# Reading a minibinder interface, one step at a time

The target is a DUF3263 domain-containing protein from Microbacterium, possibly just one domain of it: MITPDDDFGLPDDRARQLLAFAAAHPNLARAEEGIRRELGLTPARYHQLLRRLIDTQQALDIDPMLTHRLRRTRDEAQAELARRLGTAH

The starting binder has 63 residues: MSRRRFRAREELERAFEEFFRRHPPLSWVVTLLVSEALEAGDPEAFEEAARKIRRLARALRRA

The two are predicted to dock like this:
């Protein structure tokens, strides 16, 4: 079940941990073992939680600069996908 | 969770990881497919999401 973004939240320690890991690993694809060992998550689950977390006020309160950068990276990825497949969607 | 559901979720996670390794910045786009499948929770949703991710990866290699 997907929780609405304004209702999504994690314990503050966990939210900080997920954000800190993203800050420390700009290329998350090279950090798959770290995701499992340090966060106790599969890469798919981590990305799901991080995607939900960065749209919350909680993430903005913890680290606003990182949160805005991650939102921008996500938005740029969506635009790049549309460009590579030949149509804007 | 049934054995089919468990195996289908594992296959979805493998499809995500394969995509993630090949197209790291674009992994943000496929996380939506992962989220939708996990929300639905049934093995057909996991299997369909995995197929979509792999089709997208193939399309990107041609583009």
């Amino acid at each position: 079940m997907i929780t609405p973004d304004d209702d999504f939240g994690l314990p503050d320690d966990r939210a900080r941990q997920l954000l800190a890991f993203a800050a420390a690993h700009p290329n998350l694809a090279r950090a798959e073992e770290g995701i499992r060992r340090e966060l106790g998550l599969t890469p798919a689950r981590y990305h799901q939680l991080l995607r939900r977390l960065i749209d919350t006020q909680q993430a903005l309160d913890i680290d606003p600069m990182l949160t805005h950068r991650l939102r921008r990276t996500r938005d740029e990825a969506q635009a790049e996908l549309a460009r590579r497949l030949g149509t804007a969607h | 969770m049934s054995r089919r559901r468990f195996r289908a979720r594992e296959e979805l996670e493998r499809a995500f990881e394969e995509f993630f390794r090949r197209h790291p910045p674009l992994s943000w786009v496929v996380t939506l497919l992962v989220s939708e499948a996990l929300e639905a929770g049934d093995p057909e949703a996991f299997e369909e999401a995995a197929r979509k991710i792999r089709r997208l990866a193939r399309a990107l290699r041609r583009a």

The site is mostly helical. The binder's first helix lies against target L28, A29, E32, R36 and the stretch from T42 to H47. Its second helix runs past target H47 to I54 and reaches R74 to L81, while its third meets target L81, R84 and L85. All structures and outcomes here come from computation, and none has been measured in an experiment.

Each step is compared with the parent sequence, meaning the best design up to that point.

## Where the second and third helices meet the target

What happens if the binder takes F16->V, L26->W, L38->Y and A63->P together? The model finds it far less likely to bind and cannot place it reliably. In the parent sequence, binder F16 rests against target P43, A44 and H47, and binder L26 against target A77, E80 and L81. Binder L38 and A63 only graze the target. Shrinking one contact residue while enlarging another may spoil the fit, but no single substitution can be blamed.

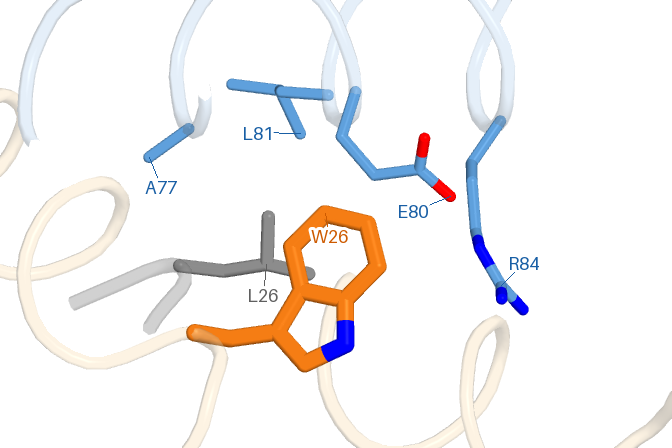
Binder L26->W near target A77, E80, L81 and R84, with the old side chain gray, the new one orange and target residues blue. Here and below, any dashes link polar atoms that lie close in one sampled model; some don't hold up in repeat predictions, and the text doesn't count them.

How does W28->L fare alone? It brings a large predicted loss, again without a dependable bound structure. Binder W28 lies against target L50, R51, I54 and R74 and makes a hydrogen bond to R51 that involves the backbone. With these binder neighbors, the smaller leucine apparently cannot stand in for the broad ring.

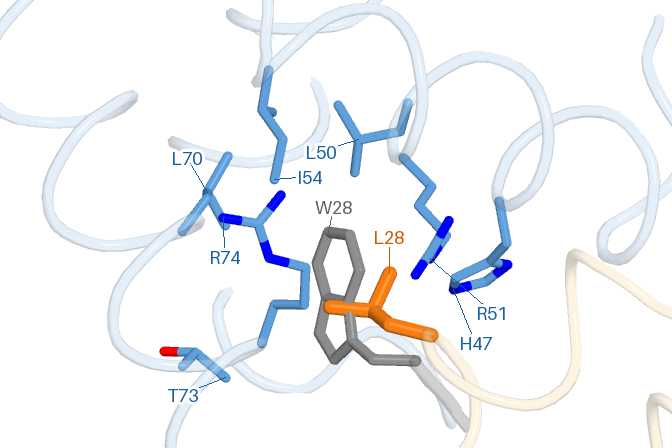
Binder W28->L among target L50, R51, I54 and R74.

What does L56->F do on the third helix? Predicted affinity hardly moves. Binder L56 touches target L81 and L85, whereas phenylalanine touches only L85. Either hydrophobic side chain seems acceptable beside these leucines, and the parent sequence stays.

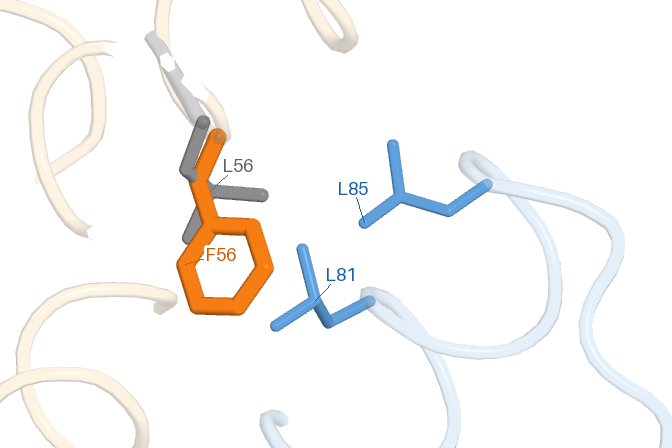
Binder L56->F beside target L81 and L85.

What about combining H23->Q, W28->Y, E39->Y and L60->Q? Predicted affinity falls steeply, and no trustworthy complex emerges. Binder H23 only brushes target R84, and binder E39 has no lasting contact. The smaller ring at 28, or a polar glutamine where binder L60 meets target L81 and R84, seems a likelier cause, though the effects cannot be separated.

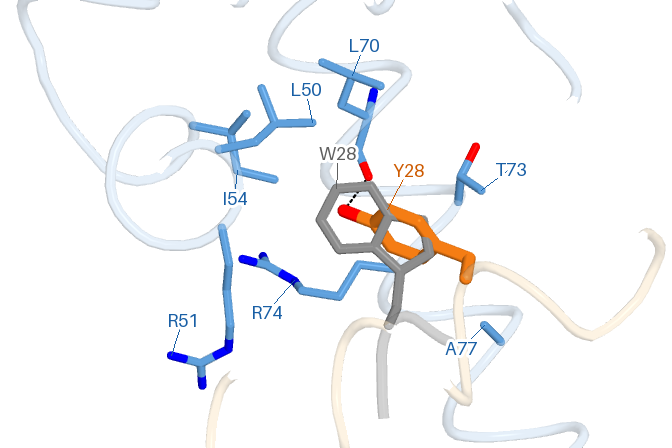
Binder W28->Y near target L50, R51, I54 and R74.

Does V29->T make a difference? By the model, the binder is about as likely to bind as before. Threonine has nearly valine's shape and keeps its contacts with target A77, Q78 and L81. Binder T31 gains a hydrogen bond to target R51, without a clear benefit, so V29 is retained.

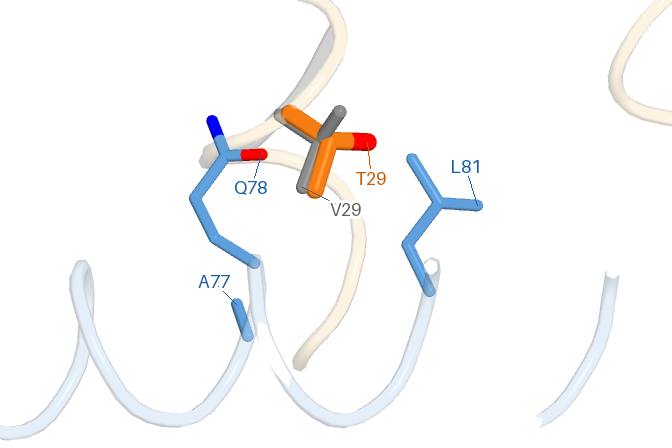
Binder V29->T against target A77, Q78 and L81.

## The second helix and the target surface around R51

What follows from S35->D? The result is a predicted gain. Binder S35 simply touches target Q48. Aspartate keeps that contact, adds a hydrogen bond to it and forms a salt bridge with target R52, while binder W28 also picks up target T73. A negative charge plausibly suits this arginine-rich surface, and D35 enters the parent sequence.

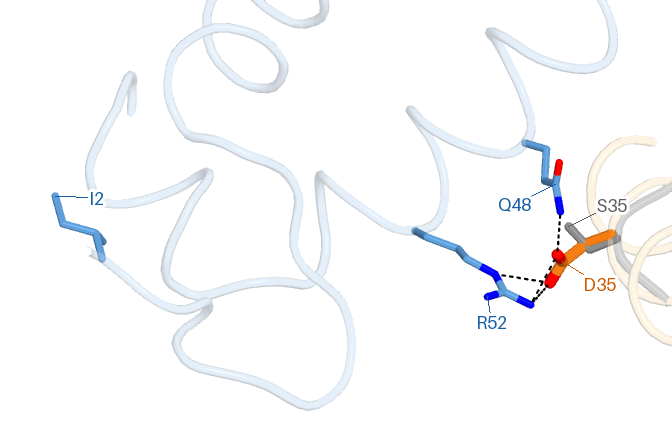
Binder S35->D with target Q48 and R52.

With D35 in place, how does W28->L turn out? The design is much less likely to bind, by the model. Tryptophan here spans target L50, R51, I54, L70, T73 and R74, but leucine reaches only R51 and R74. Binder L26 also loses target R84. In this setting, leucine seems to leave the hydrophobic part of the pocket unfilled.

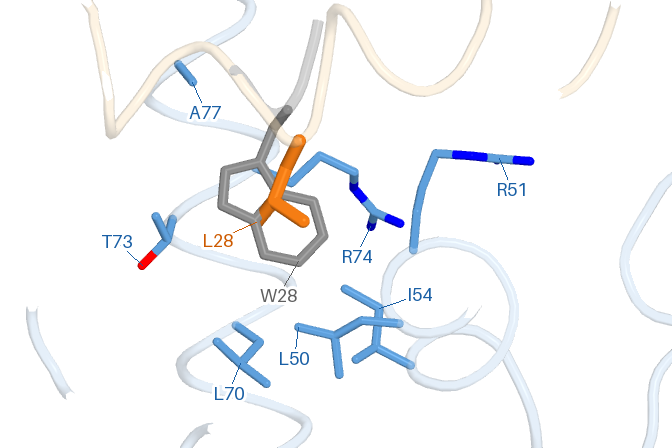
Binder W28->L with target L50, R51, I54, L70, T73 and R74.

What comes of making L26->F, T31->S, L32->E and L38->I at once? Predicted affinity rises, and all four pass into the parent sequence. Binder F26 keeps leucine's contacts with target A77, E80, L81 and R84, and binder I38 still meets target Q48. The smaller binder S31 stays on target H47 but releases R51. Binder E32 lies along target R51 as leucine did and adds a salt bridge, while binder F20 gains target P43. The new charge pair is an appealing explanation, but this step does not isolate it.

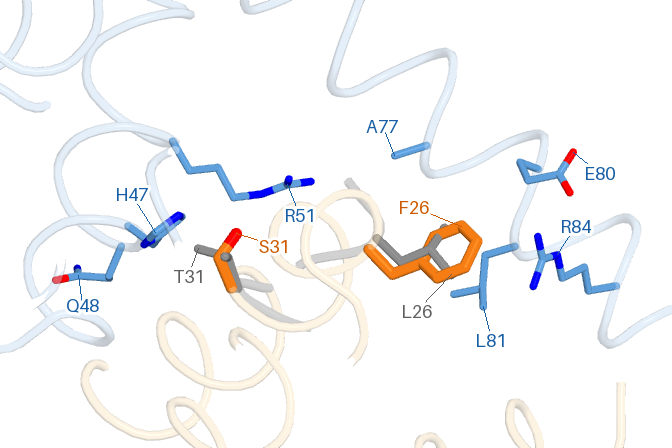
Binder L26->F and T31->S with target H47, R51, A77, E80, L81 and R84.

## Along the first helix and into the pocket by target L50

How does the binder respond to E13->D, F20->S, V29->I and L56->W? It suffers a large predicted loss. Binder E13 hydrogen-bonds to target T42 and touches A44, while the shorter aspartate holds no stable contact. Binder F20 covers target L28, A29, E32, P43 and H47, whereas serine merely skims A44. Binder I29 and W56 keep their predecessors' contacts, and binder S31 gains a hydrogen bond to target R51. The damage therefore probably lies in the first helix.

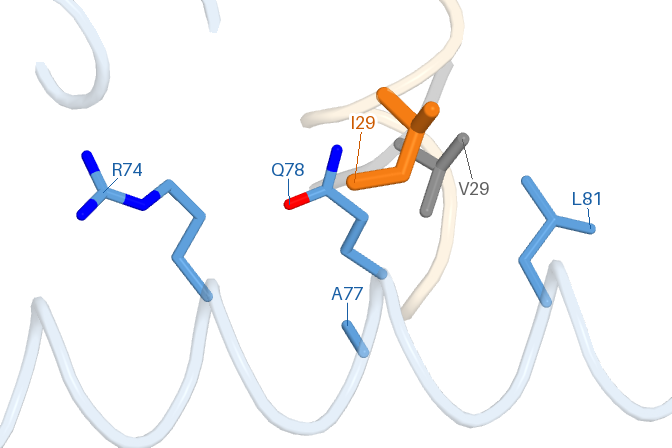
Binder V29->I near target R74, A77, Q78 and L81.

What is the effect of R21->H? Predicted affinity falls. Binder R21 lies against target E32 and forms a salt bridge with it. Histidine, shorter and usually uncharged, scarcely reaches that glutamate, which suggests this position needs both length and positive charge.

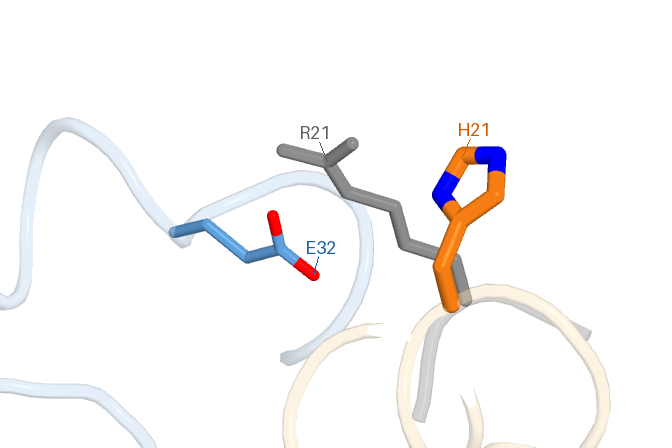
Binder R21->H facing target E32.

Where does W28->Y lead on its own? The model makes this binder less likely to bind. Tyrosine keeps target I54 and R74 but gives up tryptophan's contacts with L50, L70 and T73. Being aromatic is evidently not enough, perhaps because this ring sits poorly against the pocket's leucines.

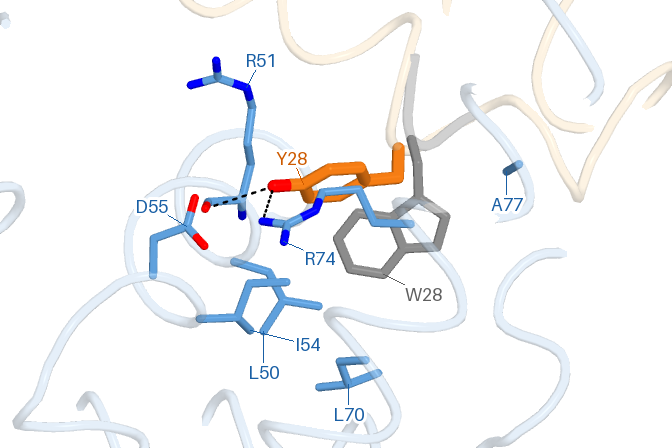
Binder W28->Y among target L50, R51, I54, L70 and R74.

And if F16->L, W28->D, E39->D and L56->V arrive together? The predicted loss is severe, and the model settles on no credible arrangement. Every one of these side chains shrinks. Binder F16 loses the ring that meets target P43, A44 and H47, and position 28 brings a charge to a partly hydrophobic pocket. Binder E39, which now forms a salt bridge with target R52, is shortened, as is binder L56 beside target L81 and L85. Any of them could contribute.

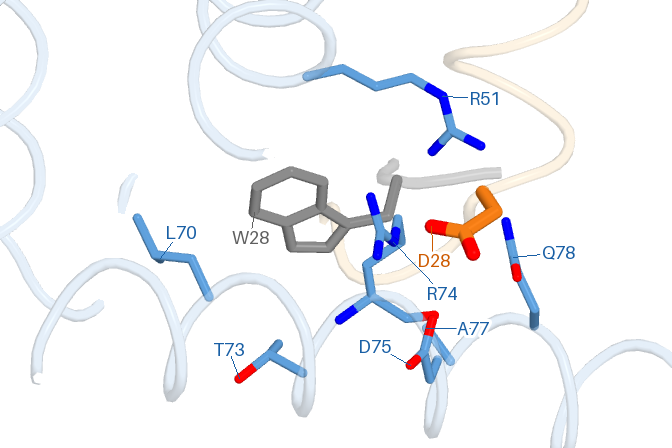
Binder W28->D, laid onto the earlier design's pose, near target R51, L70, T73 and R74.

## The first helix at target T42

What does E13->N do by itself? Predicted affinity drops sharply, leaving the binder's position uncertain. Binder E13 touches target T42 and A44 and hydrogen-bonds to T42. Asparagine can form hydrogen bonds too, but it is shorter and neutral, so reach or charge may be what is missing.

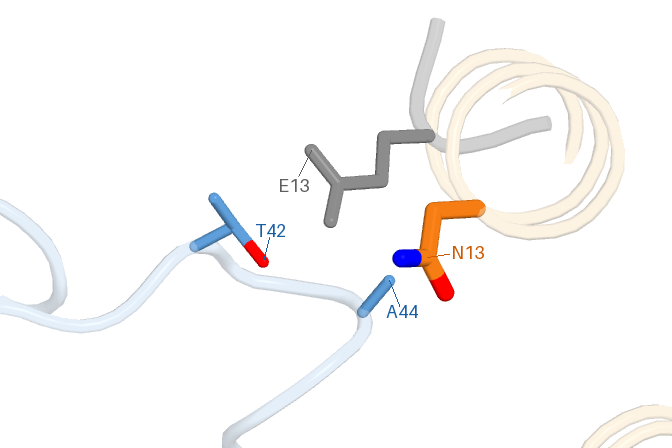
Binder E13->N beside target T42 and A44.

How does E13->R compare with the parent sequence? It is far less likely to bind, by the model, which again offers no reliable complex. Arginine has ample length but the opposite charge. Target T42 sits at the start of a helix, where negative charge is generally welcome, and target R45 is nearby. Glutamate may thus offer the charge and reach this spot prefers.

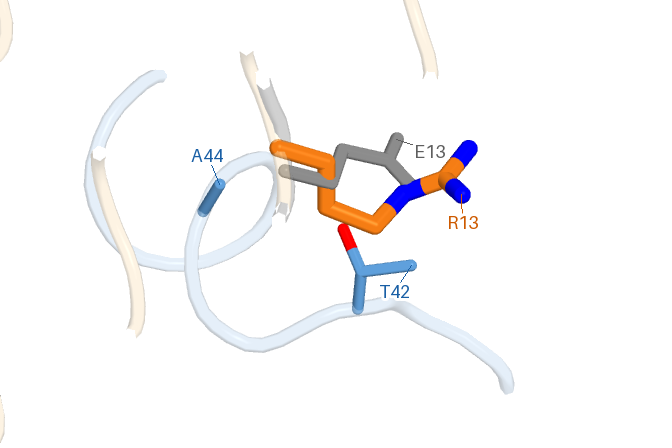
Binder E13->R beside target T42 and A44.

## From the pocket by target L50 to target R84

What does W28->L do in the present parent sequence? It yields a predicted gain and is carried forward. Leucine gives up target I54, L70 and T73, keeps L50 and R74, and adds H47 and R51. Binder V29 gains target R74, binder V34 meets target Q48, and binder S31 hydrogen-bonds to the backbone of target H47. Binder V29 and L56 lose target L81, and binder R21 lies less snugly against target E32.

The same substitution gave large predicted losses earlier. Since its previous appearance, only binder positions 26, 31, 32 and 38 have changed. Together they may let the second helix settle differently, bringing leucine within reach of target H47 and L50.

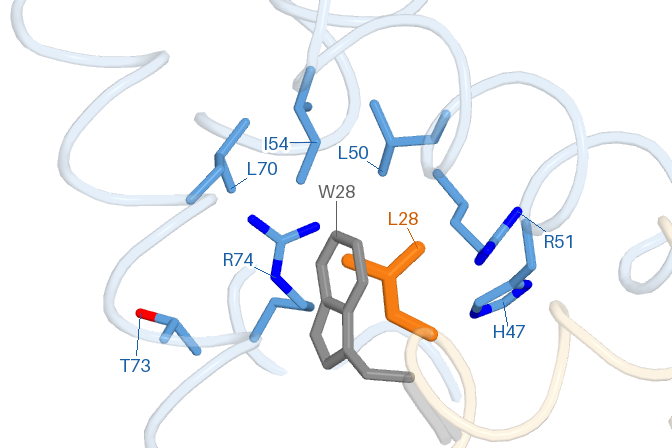
Binder W28->L among target H47, L50, R51, I54 and R74.

What results from E13->K, F20->S, L28->A and E32->Y in the binder? Predicted affinity falls a long way, with no convincing placement on the target. Lysine reverses the charge beside target T42, serine removes the ring over target L28 and A29, and alanine shortens the side chain meeting target L50. Tyrosine cannot keep the salt bridge to target R51. Each is a plausible cost, but their shares are unknown.

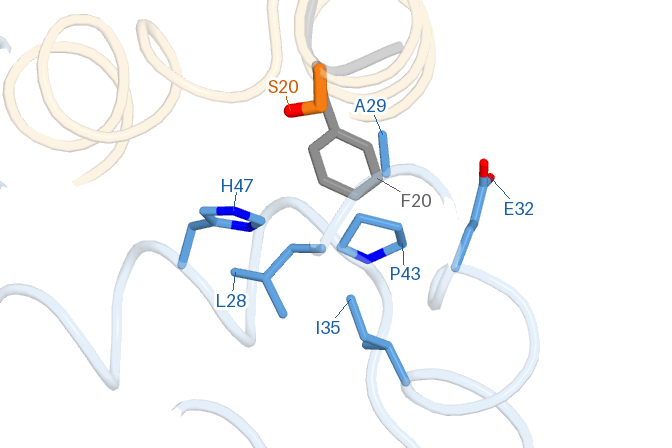
Binder F20->S, laid onto the earlier design's pose, near target L28, A29, E32, P43 and H47.

Does A63->Q matter at the binder's tip? Predicted affinity is essentially unchanged. Alanine touches target R84, and glutamine adds a hydrogen bond to that residue's backbone. A bond at a probably mobile chain end may be worth little, and A63 stays.

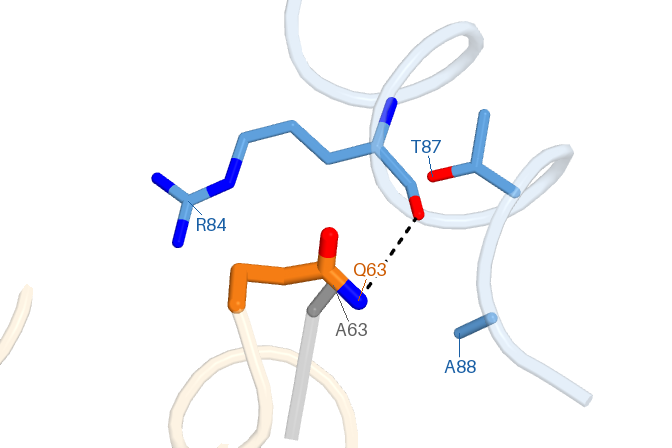
Binder A63->Q near target R84, T87 and A88.

## What this target wants from a binder

The best design carries L26->F, W28->L, T31->S, L32->E, S35->D and L38->I. Its interface is modelled with confidence, and it is predicted to be far more likely to bind than the start: MSRRRFRAREELERAFEEFFRRHPPFSLVVSELVDEAIEAGDPEAFEEAARKIRRLARALRRA

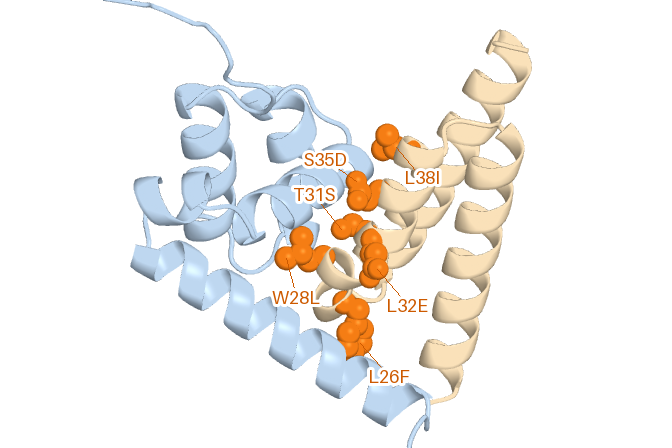
The whole final complex, with the target pale blue, the binder pale orange and side chains that differ from the start as orange spheres.

On the binder's first helix, the predictions favor E13 beside target T42 and R21 paired with target E32. They also favor keeping F16 and F20 over the surface around target P43 and H47, although those rings were only replaced alongside other substitutions.

On the second helix, they favor acidic side chains facing target Q48, R51 and R52. Binder D35 has direct support, while binder E32 arrived in a group with F26, S31 and I38. Binder position 28 calls for a hydrophobic side chain matched to its neighbors: tryptophan in the earlier settings, and leucine once that group is present. Binder F26 and L60 cover target L81, and positions 29, 56 and 63 tolerate the single substitutions tried without a predicted gain.

The predictions argue against neutral or positive replacements for binder E13, histidine at 21, tyrosine at 28, and shrinking several contact residues at once. They also caution against counting every new hydrogen bond as a gain, or assuming a substitution behaves the same after its neighbors change.